User: The target is a carrier domain-containing protein from Actinomycetes, possibly just one domain of it, and the binder is an antibody Fv.

Target sequence: MNESIVQTLSRLWEEALGEPVTDIDADFFDLGGDSLMALTIATRAIDAGLPMPRSGVLRRSTVRQLAEAVEKPELFEEV

Starting Fv: VH: EVQLVQSGAEVKKPGESLKISCKGSGYTFTKYYIGWVRQMPGKGLEWMGDIDLQFSMTTYSEKFKVQVTISADKSISTAYLQWSSLKASDTAMYYCARSPASGSGDLFQALDYWGQGTLVTVSS VL: DIVMTQTPLSLSVTPGQPASISCRSSQSLDDPFIETNLHWYLQKPGQSPQLLIYKVSNRASGVPDRFSGSGSGTDFTLKISRVEAEDVGVYYCSQLLLDTGTFGQGTKVEIK

Folding the sequences together gives this model.
């Protein structure tokens, strides 16, 4: 798993939630996130060049899961 | 050069199905969303939805989400807009347009190139 | 859905005079981390729409500098410093913020 992607996504999580991310397996919505925050994170990640759909955080709601899907984009296409 | 070429005008009856197409060329098709925009006669533009071509994922305006299906065939760089049962109120011009999906910076979510439009006429 | 409201809906302008079009969104389009996704399109008579201004104030390629955009929050403005005959058509504002897009109703600009 790419540590650079994990660090970037963790920073986006922290900026949205206002708290450090200490567990990359914690669900974004369990940490107090909502759908608007999730869309904003995905939009910022896309703008920074990380390949994901606009629904990426909704579909892969932990830093680890999303980082894995960024590295293996076919994970976004699985139903 | 970037082009979006749409299928030709259609004259249909209520209850018939229809699938219209939008073929992109001159760019990397999967790096863009293709959006569909309706313009009823004498009216403004209405965003219907789009498809993320990298991930084959669709987003619909609430108004249109049960009325149409958006799809694509990446192997021929073509997006589709489809009705299972047309109504007279579906009579309109339909445009496709592209929007950068990622890595495009400043133009993200802007509809930078548009097709020529497909006129759909639904009458008994 | 976010509602985009344009005023006026129609303008009749003497050539060479300025024009100003307002676009108001039903909720703020500001975001602390991403540029505002507020765009302007022009549909000339008989043509497909074309991108004119993106992200509030950036002119699309080939757009003359007499066109400018501004605004923030819920209030956005398109200005044409000197209207020319080729500027006739319908101007639309649009946004894509919460994974759906919407357009304003359009503002028809005519030469008087």
């Amino acid at each position: 798993m790419n540590e650079s992607i994990v660090q970037t996504l963790s920073r986006l999580w922290e900026e949205a939630l206002g708290e450090p991310v200490t567990d990359i397996d914690a669900d974004f919505f369990d940490l107090g996130g909502d759908s608007l925050m999730a869309l904003t994170i995905a939009t910022r990640a896309i703008d920074a060049g990380l390949p994901m759909p606009r629904s990426g955080v909704l579909r892969r709601s932990t830093v680890r899961q999303l980082a894995e899907a960024v590295e293996k984009p076919e994970l976004f296409e699985e139903v | 050069e970037v082009q979006l070429v749409q299928s030709g005008a259609e004259v249909k009856k209520p209850g018939e199905s229809l699938k219209i197409s939008c073929k992109g060329s001159g760019y990397t098709f999967t790096k863009y969303y293709i959006g569909w925009v309706r313009q009823m006669p004498g009216k403004g533009l209405e965003w219907m939805g789009d498809i993320d071509l990298q991930f084959s994922m669709t987003t619909y305006s609430e108004k249109f989400k049960v009325q149409v299906t958006i799809s694509a065939d990446k192997s021929i760089s073509t997006a589709y807009l489809q009705w299972s049962s047309l109504k007279a109120s579906d009579t309109a011009m339909y445009y496709c347009a592209r929007s950068p999906a990622s890595g495009s910076g400043d133009l993200f979510q802007a509809l930078d190139y548009w097709g020529q439009g497909t006129l759909v006429t639904v009458s008994s | 859905d976010i509602v985009m409201t344009q005023t006026p809906l129609s303008l009749s302008v003497t050539p060479g005079q300025p024009a100003s079009i307002s676009c108001r969104s039903s909720q703020s389009l500001d975001d602390p981390f991403i540029e505002t996704n507020l765009h302007w399109y022009l549909q000339k008579p008989g043509q497909s729409p074309q991108l004119l201004i993106y992200k509030v104030s950036n002119r699309a390629s080939g757009v003359p500098d007499r066109f400018s955009g501004s605004g923030s929050g819920t209030d956005f403005t398109l200005k044409i410093s000197r209207v020319e005959a080729e500027d006739v058509g319908v101007y639309y504002c649009s946004q894509l913020l919460l994974d759906t897009g919407t357009f304003g109703q359009g503002t028809k600009v005519e030469i008087k």

Where do they meet?

Expert: The site spans helical surface, including Leu39, Thr40 and Thr43, and a loop from Pro51 to Ser55, with Arg59 and Phe76 nearby. Every structure here, and every gain, loss or tie, is computed rather than measured.

Target residues have no prefix, while H: and L: mark the binder's heavy and light chains. Numbering is sequential along each chain. Each mutation is made in, and compared with, the parent sequence, meaning the best design so far.

User: The first round is H:p.Tyr33Gln, in CDR-H1, where the tyrosine lies against Arg54 and hydrogen-bonds to it. Is this variant worse at binding the target than the parent sequence?

Expert: No, it is predicted to be equivalent, and the parent sequence stays. Glutamine gives up the packing but keeps a hydrogen bond to Arg54, suggesting that a polar side chain can stand in for the ring.

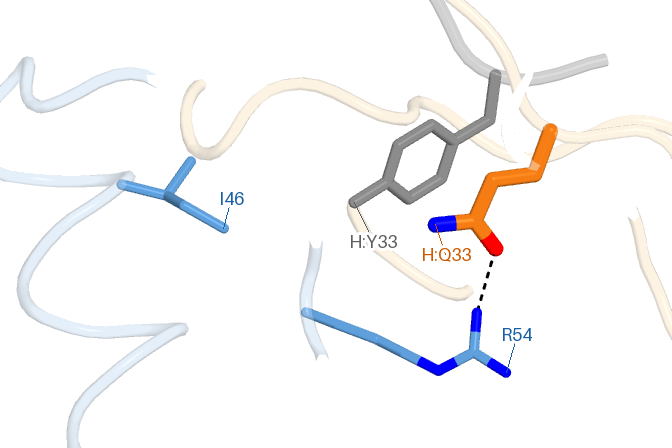
H:p.Tyr33Gln is shown with the old side chain in gray, the new one in orange, and target residues Ile46 and Arg54 in blue. Each close-up shows one of several predicted models, with close polar atoms joined by dashes; the description keeps to bonds found in a majority of the models.

User: H:p.Tyr33Ala cuts that same partner of Arg54 down to a methyl group. Is this variant a stronger binder?

Expert: No, it's predicted to be weaker. No reliable pose emerges, so its contacts are unknown. Alanine probably suffers from offering the arginine neither a polar group nor much surface.

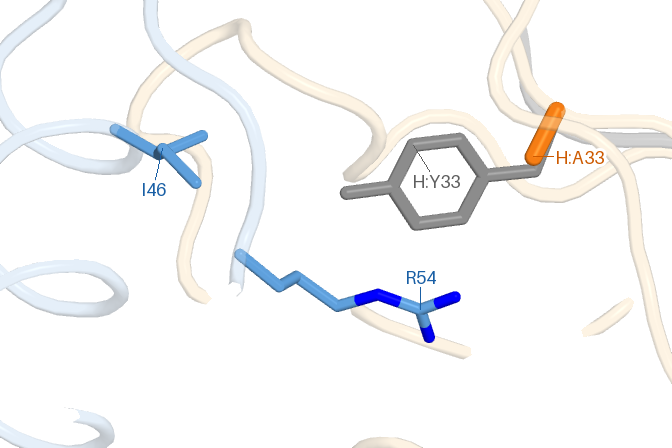
H:p.Tyr33Ala is laid onto the parent's pose, beside Ile46 and Arg54.

User: In CDR-L1, L:p.Asp31His replaces an aspartate that rests on Thr40. Might this variant be expected to bind more poorly?

Expert: No; predicted binding is similar. Histidine leans on Leu36 instead. Elsewhere, hydrogen bonds appear from H:Tyr33 to the Arg54 backbone, from H:Ser99 to Arg54, and from the H:Thr58 backbone to Arg59. Why these bring no net gain is unclear, and the aspartate stays.

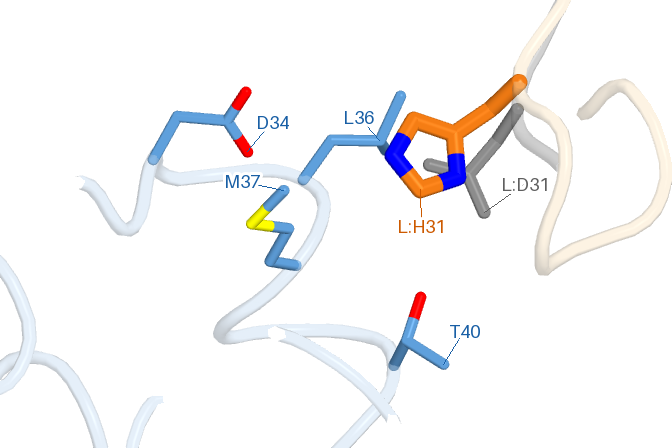
L:p.Asp31His appears with Asp34, Leu36, Met37 and Thr40, the parent overlaid on the new pose.

User: L:p.Asp99Glu lengthens a CDR-L3 residue that only grazes Leu39 and Arg54. Is it worse at binding than the parent sequence?

Expert: No, it is modelled as equivalent and is not carried forward. Glutamate keeps the charge and the same faint contacts, so the extra methylene apparently reaches nothing useful.

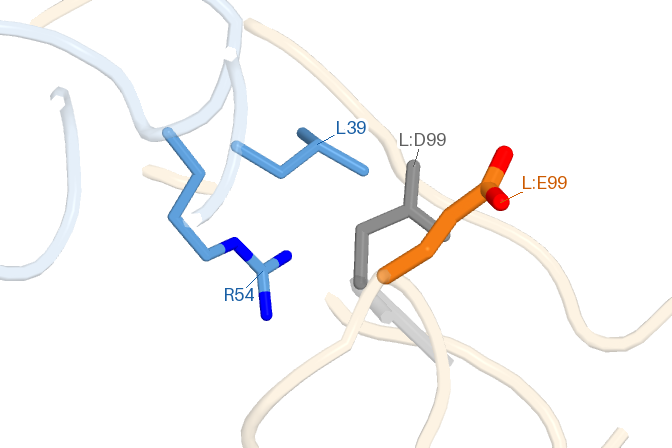
L:p.Asp99Glu is shown near Leu39 and Arg54.

User: H:p.Tyr33Phe keeps the ring that lies against Arg54 and removes the hydrogen-bonding hydroxyl. Is this variant a stronger binder?

Expert: No, it's computed to be weaker, and its placement is uncertain. Since glutamine is tolerated while alanine and phenylalanine are not, polarity seems to matter more here than an aromatic ring.

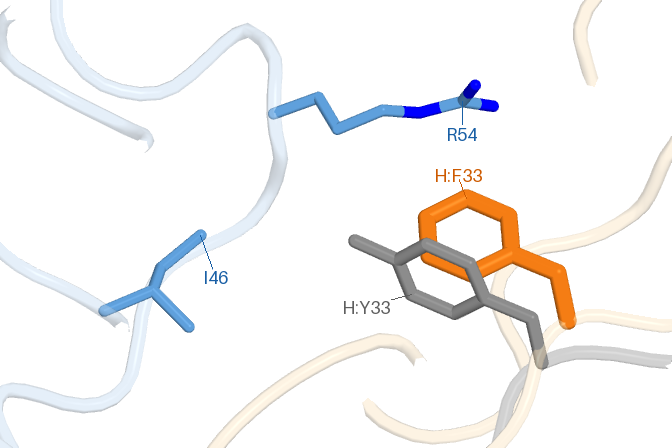
H:p.Tyr33Phe is shown with Ile46 and Arg54.

User: In CDR-H2, H:p.Phe55Glu replaces a ring nestled against Pro51, Met52, Pro53 and Phe76. Might this variant bind more poorly?

Expert: Yes, poorer binding is expected. There is no dependable pose to inspect, but that patch is largely nonpolar. A carboxylate would likely pay for shedding water there without finding a compensating charge.

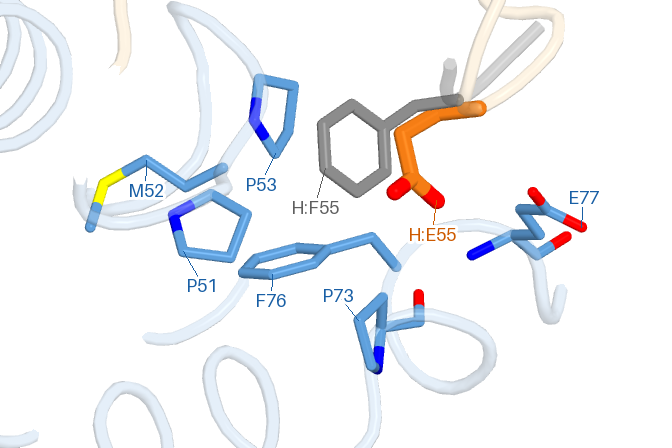
H:p.Phe55Glu is laid onto the parent's pose among Pro51, Met52, Pro53, Pro73, Phe76 and Glu77.

User: H:p.Gly103Pro changes a CDR-H3 glycine that just brushes Ile46. Is this variant a stronger binder?

Expert: Yes, it is predicted to be stronger, and it becomes the parent sequence. Proline sits against Thr43, Ile46 and Asp47. Hydrogen bonds also form from H:Tyr33 to the Arg54 backbone, from H:Gln109 to Arg54, and from the H:Thr58 backbone to Arg59. The ring plausibly covers helical surface that glycine leaves bare, and it may stiffen the loop, lowering the cost of ordering it on the target.

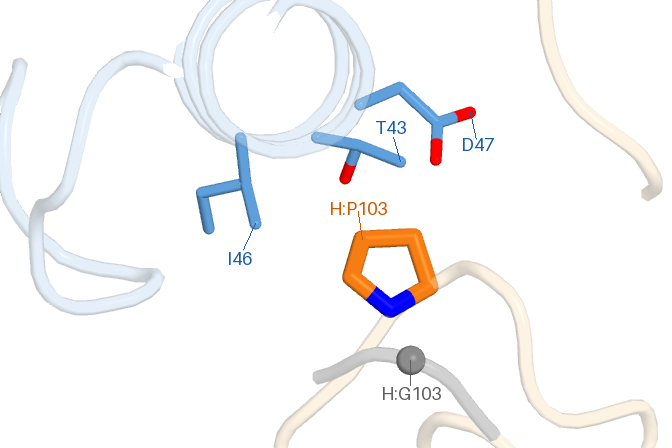
H:p.Gly103Pro appears with Thr43, Ile46 and Asp47, the earlier binder overlaid on the new pose.

User: H:p.Phe55Tyr adds a hydroxyl to a ring that now touches Pro51, Met52, Pro53 and Pro73. Is it worse at binding than the parent sequence?

Expert: No, the prediction is a tie, so phenylalanine stays. Tyrosine contacts Met52, Pro53 and Phe76 and hydrogen-bonds to the Met52 backbone. Meanwhile H:Phe108 shifts from Thr43 to Leu39 and Arg54, and L:Ile34 picks up Leu39. The shared ring probably does the main work, with the new hydrogen bond perhaps only replacing one to water.

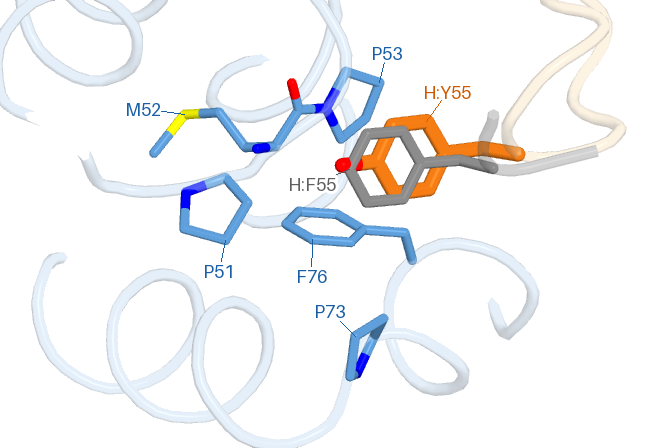
H:p.Phe55Tyr is shown with Pro51, Met52, Pro53, Pro73 and Phe76.

User: In CDR-L3, L:p.Leu98Arg replaces a leucine tucked against Leu39, Ser55 and Leu58. Might this variant be expected to bind more poorly?

Expert: Yes, far poorer binding is expected. The variant cannot be placed with confidence. The binder's leucine suits the two target leucines, and a long, charged side chain probably cannot share that greasy space without crowding it or burying its charge.

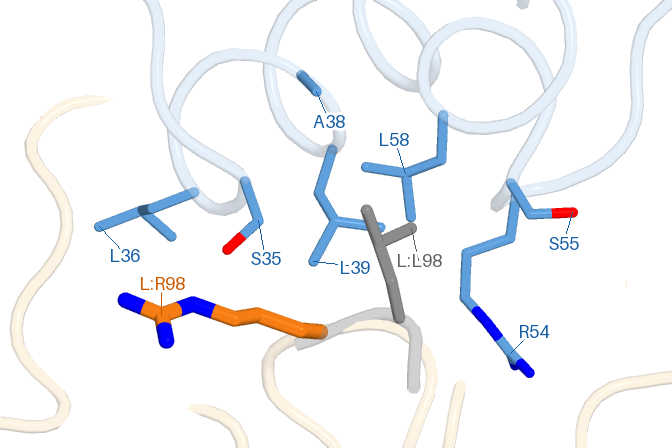
L:p.Leu98Arg is shown among Ser35, Leu36, Ala38, Leu39, Arg54, Ser55 and Leu58.

User: H:p.Met57Tyr changes a CDR-H2 methionine lying against Pro53, Arg59 and Phe76. Is this variant a stronger binder?

Expert: No, it's predicted to be much weaker. Without a trustworthy pose the reason is tentative, but a broad, rigid ring may not fit where methionine can bend.

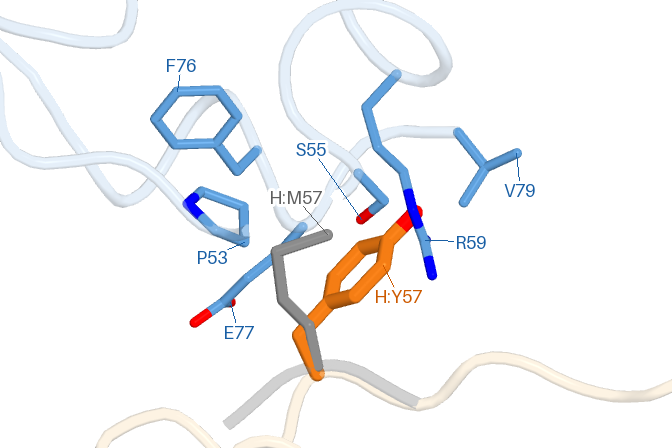
H:p.Met57Tyr is laid onto the parent's pose near Pro53, Ser55, Arg59, Phe76, Glu77 and Val79.

User: H:p.Met57Val puts a short, branched side chain in place of that methionine, by Pro53, Arg59 and Phe76. Is it worse at binding than the parent sequence?

Expert: No, it is predicted to be far better, and it joins H:Pro103 in the parent sequence. Valine keeps Arg59 and Phe76 but lets go of Pro53, while H:Ser99 gains a hydrogen bond to Arg54. Those contacts alone hardly explain so large a gain. Given the tyrosine result, a compact side chain may let the surfaces settle together, and valine has less flexibility to lose than methionine.

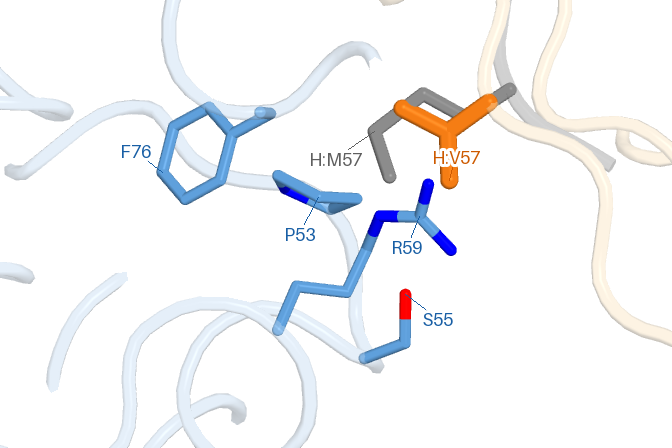
H:p.Met57Val is shown with Pro53, Ser55, Arg59 and Phe76.

User: H:p.Phe55Ser removes the ring that now spans Pro51, Met52, Pro53, Pro73 and Phe76. Might this variant bind more poorly?

Expert: Yes, poorer binding is expected. The binder adopts a different pose, with serine touching Asp47 and hydrogen-bonding to the Ile46 backbone. Taken with glutamate and tyrosine, this suggests that an aromatic ring helps anchor the binder on the proline-rich patch.

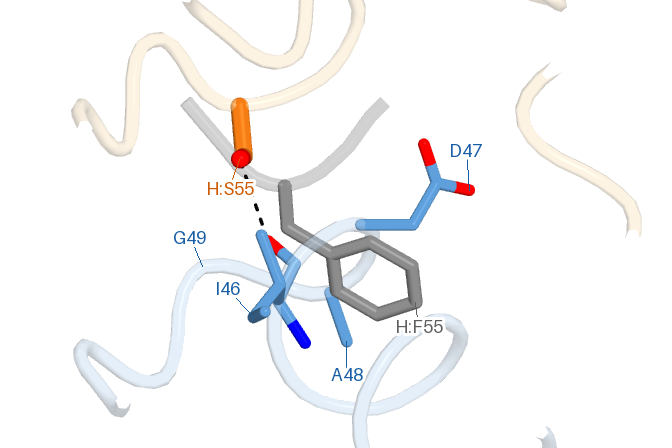
H:p.Phe55Ser appears with Ile46, Asp47, Ala48 and Gly49, the parent overlaid on the new pose.

User: H:p.Thr58Ile alters a CDR-H2 residue whose backbone hydrogen-bonds to Arg59. Is it worse at binding than the parent sequence?

Expert: No, it is computed to be equivalent, and threonine stays. Isoleucine keeps the backbone bond, and H:Val57 gains contact with Pro53. Because this position works through its main chain, the side chain probably matters little.

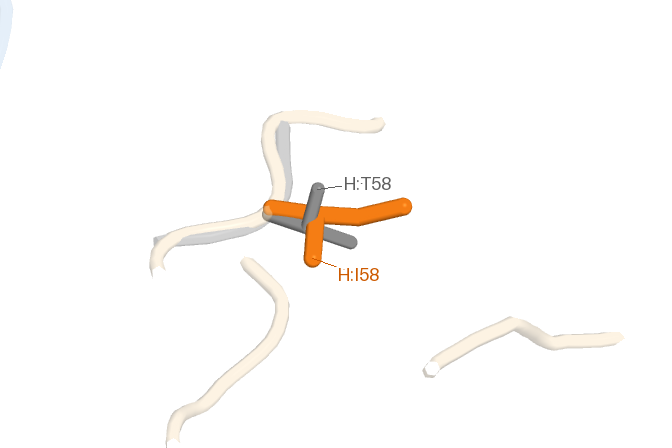
H:p.Thr58Ile is shown with no target residue close enough to be drawn.

User: H:p.Tyr33Asn replaces the tyrosine that now rests on Arg54 and hydrogen-bonds to its backbone. Is this variant a stronger binder?

Expert: No, it is predicted to bind about as well, so tyrosine stays. Asparagine scarcely reaches Arg54, and H:Ser99 loses its bond to that arginine, so the contacts don't explain the tie. Across the substitutions here, the common thread seems to be polarity rather than any particular hydrogen bond.

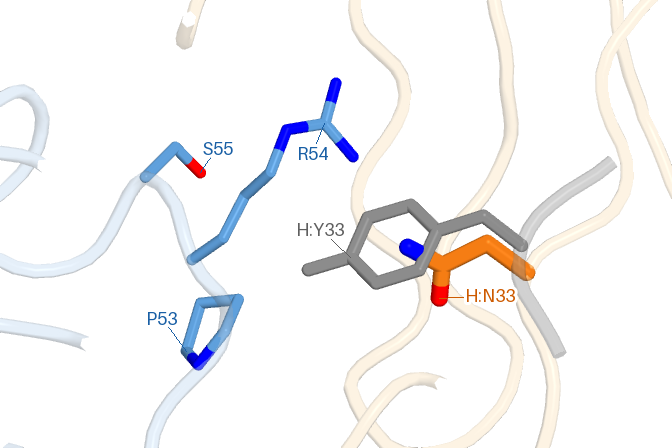
H:p.Tyr33Asn is shown with Pro53, Arg54 and Ser55.

User: In CDR-L3, L:p.Leu97Ile swaps a leucine touching Leu36 for its isomer. Might this variant be expected to bind more poorly?

Expert: No; it is expected to bind better, and the mutation is kept. Isoleucine meets Ser35 and Leu39 as well as Leu36, and H:Phe108 gains contact with Leu39, although the salt bridge from H:Asp50 to Arg54 is lost. Branching nearer the backbone may fit this helix well enough to outweigh that loss.

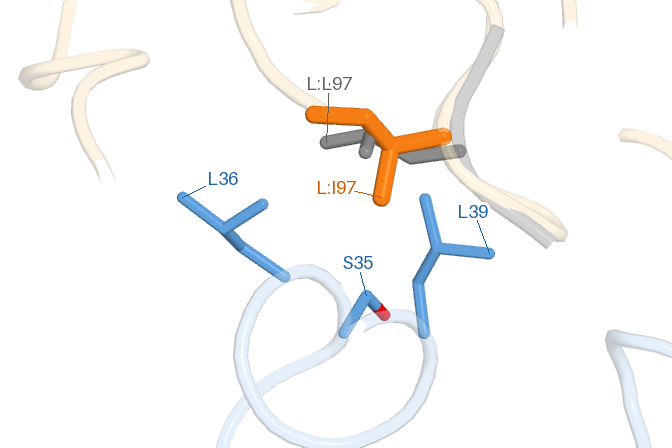
L:p.Leu97Ile is shown with Ser35, Leu36 and Leu39.

User: Which design ranks highest overall?

Expert: The one carrying H:p.Met57Val, H:p.Gly103Pro and L:p.Leu97Ile. It is predicted to bind far better than the start, with a confidently modelled interface.

Its sequence: VH: EVQLVQSGAEVKKPGESLKISCKGSGYTFTKYYIGWVRQMPGKGLEWMGDIDLQFSVTTYSEKFKVQVTISADKSISTAYLQWSSLKASDTAMYYCARSPASPSGDLFQALDYWGQGTLVTVSS VL: DIVMTQTPLSLSVTPGQPASISCRSSQSLDDPFIETNLHWYLQKPGQSPQLLIYKVSNRASGVPDRFSGSGSGTDFTLKISRVEAEDVGVYYCSQLILDTGTFGQGTKVEIK

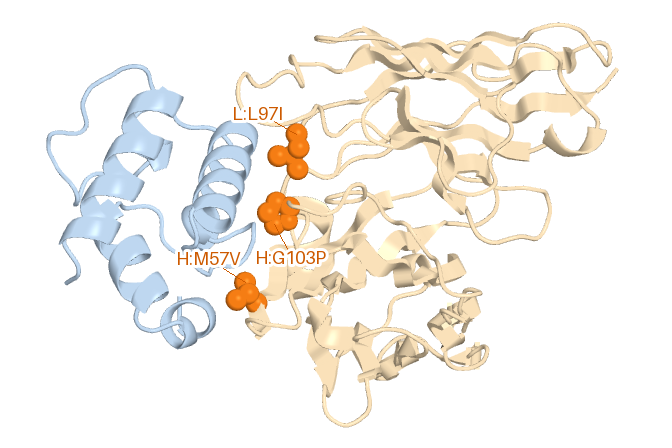
The whole final complex is shown with the target in pale blue, the binder in pale orange, and side chains that differ from the start as orange spheres.

User: What does this target want from a binder?

Expert: The predictions favor close nonpolar packing, with polar partners around Arg54. Along the helical surface from Ser35 to Ile46, they favor branched aliphatic side chains at L:Ile97 and L:Leu98, the latter also reaching Leu58, and the small rigid ring of H:Pro103. H:Phe108, L:Asp31, L:Phe33 and L:Ile34 fill out that face.

The patch around Pro53 and Phe76 favors an aromatic ring at H:55, either phenylalanine or tyrosine, and compact valine at H:57. Arg54 is met by hydrogen bonds from H:Tyr33, H:Ser99 and H:Gln109, with glutamine or asparagine also acceptable at H:33. The swaps tried at L:31, L:99 and H:58 make little predicted difference.

The predictions argue most strongly against arginine at L:98 and a bulky ring at H:57. They also disfavor trading the ring at H:55 for an acidic or small polar residue, and removing the polar group at H:33.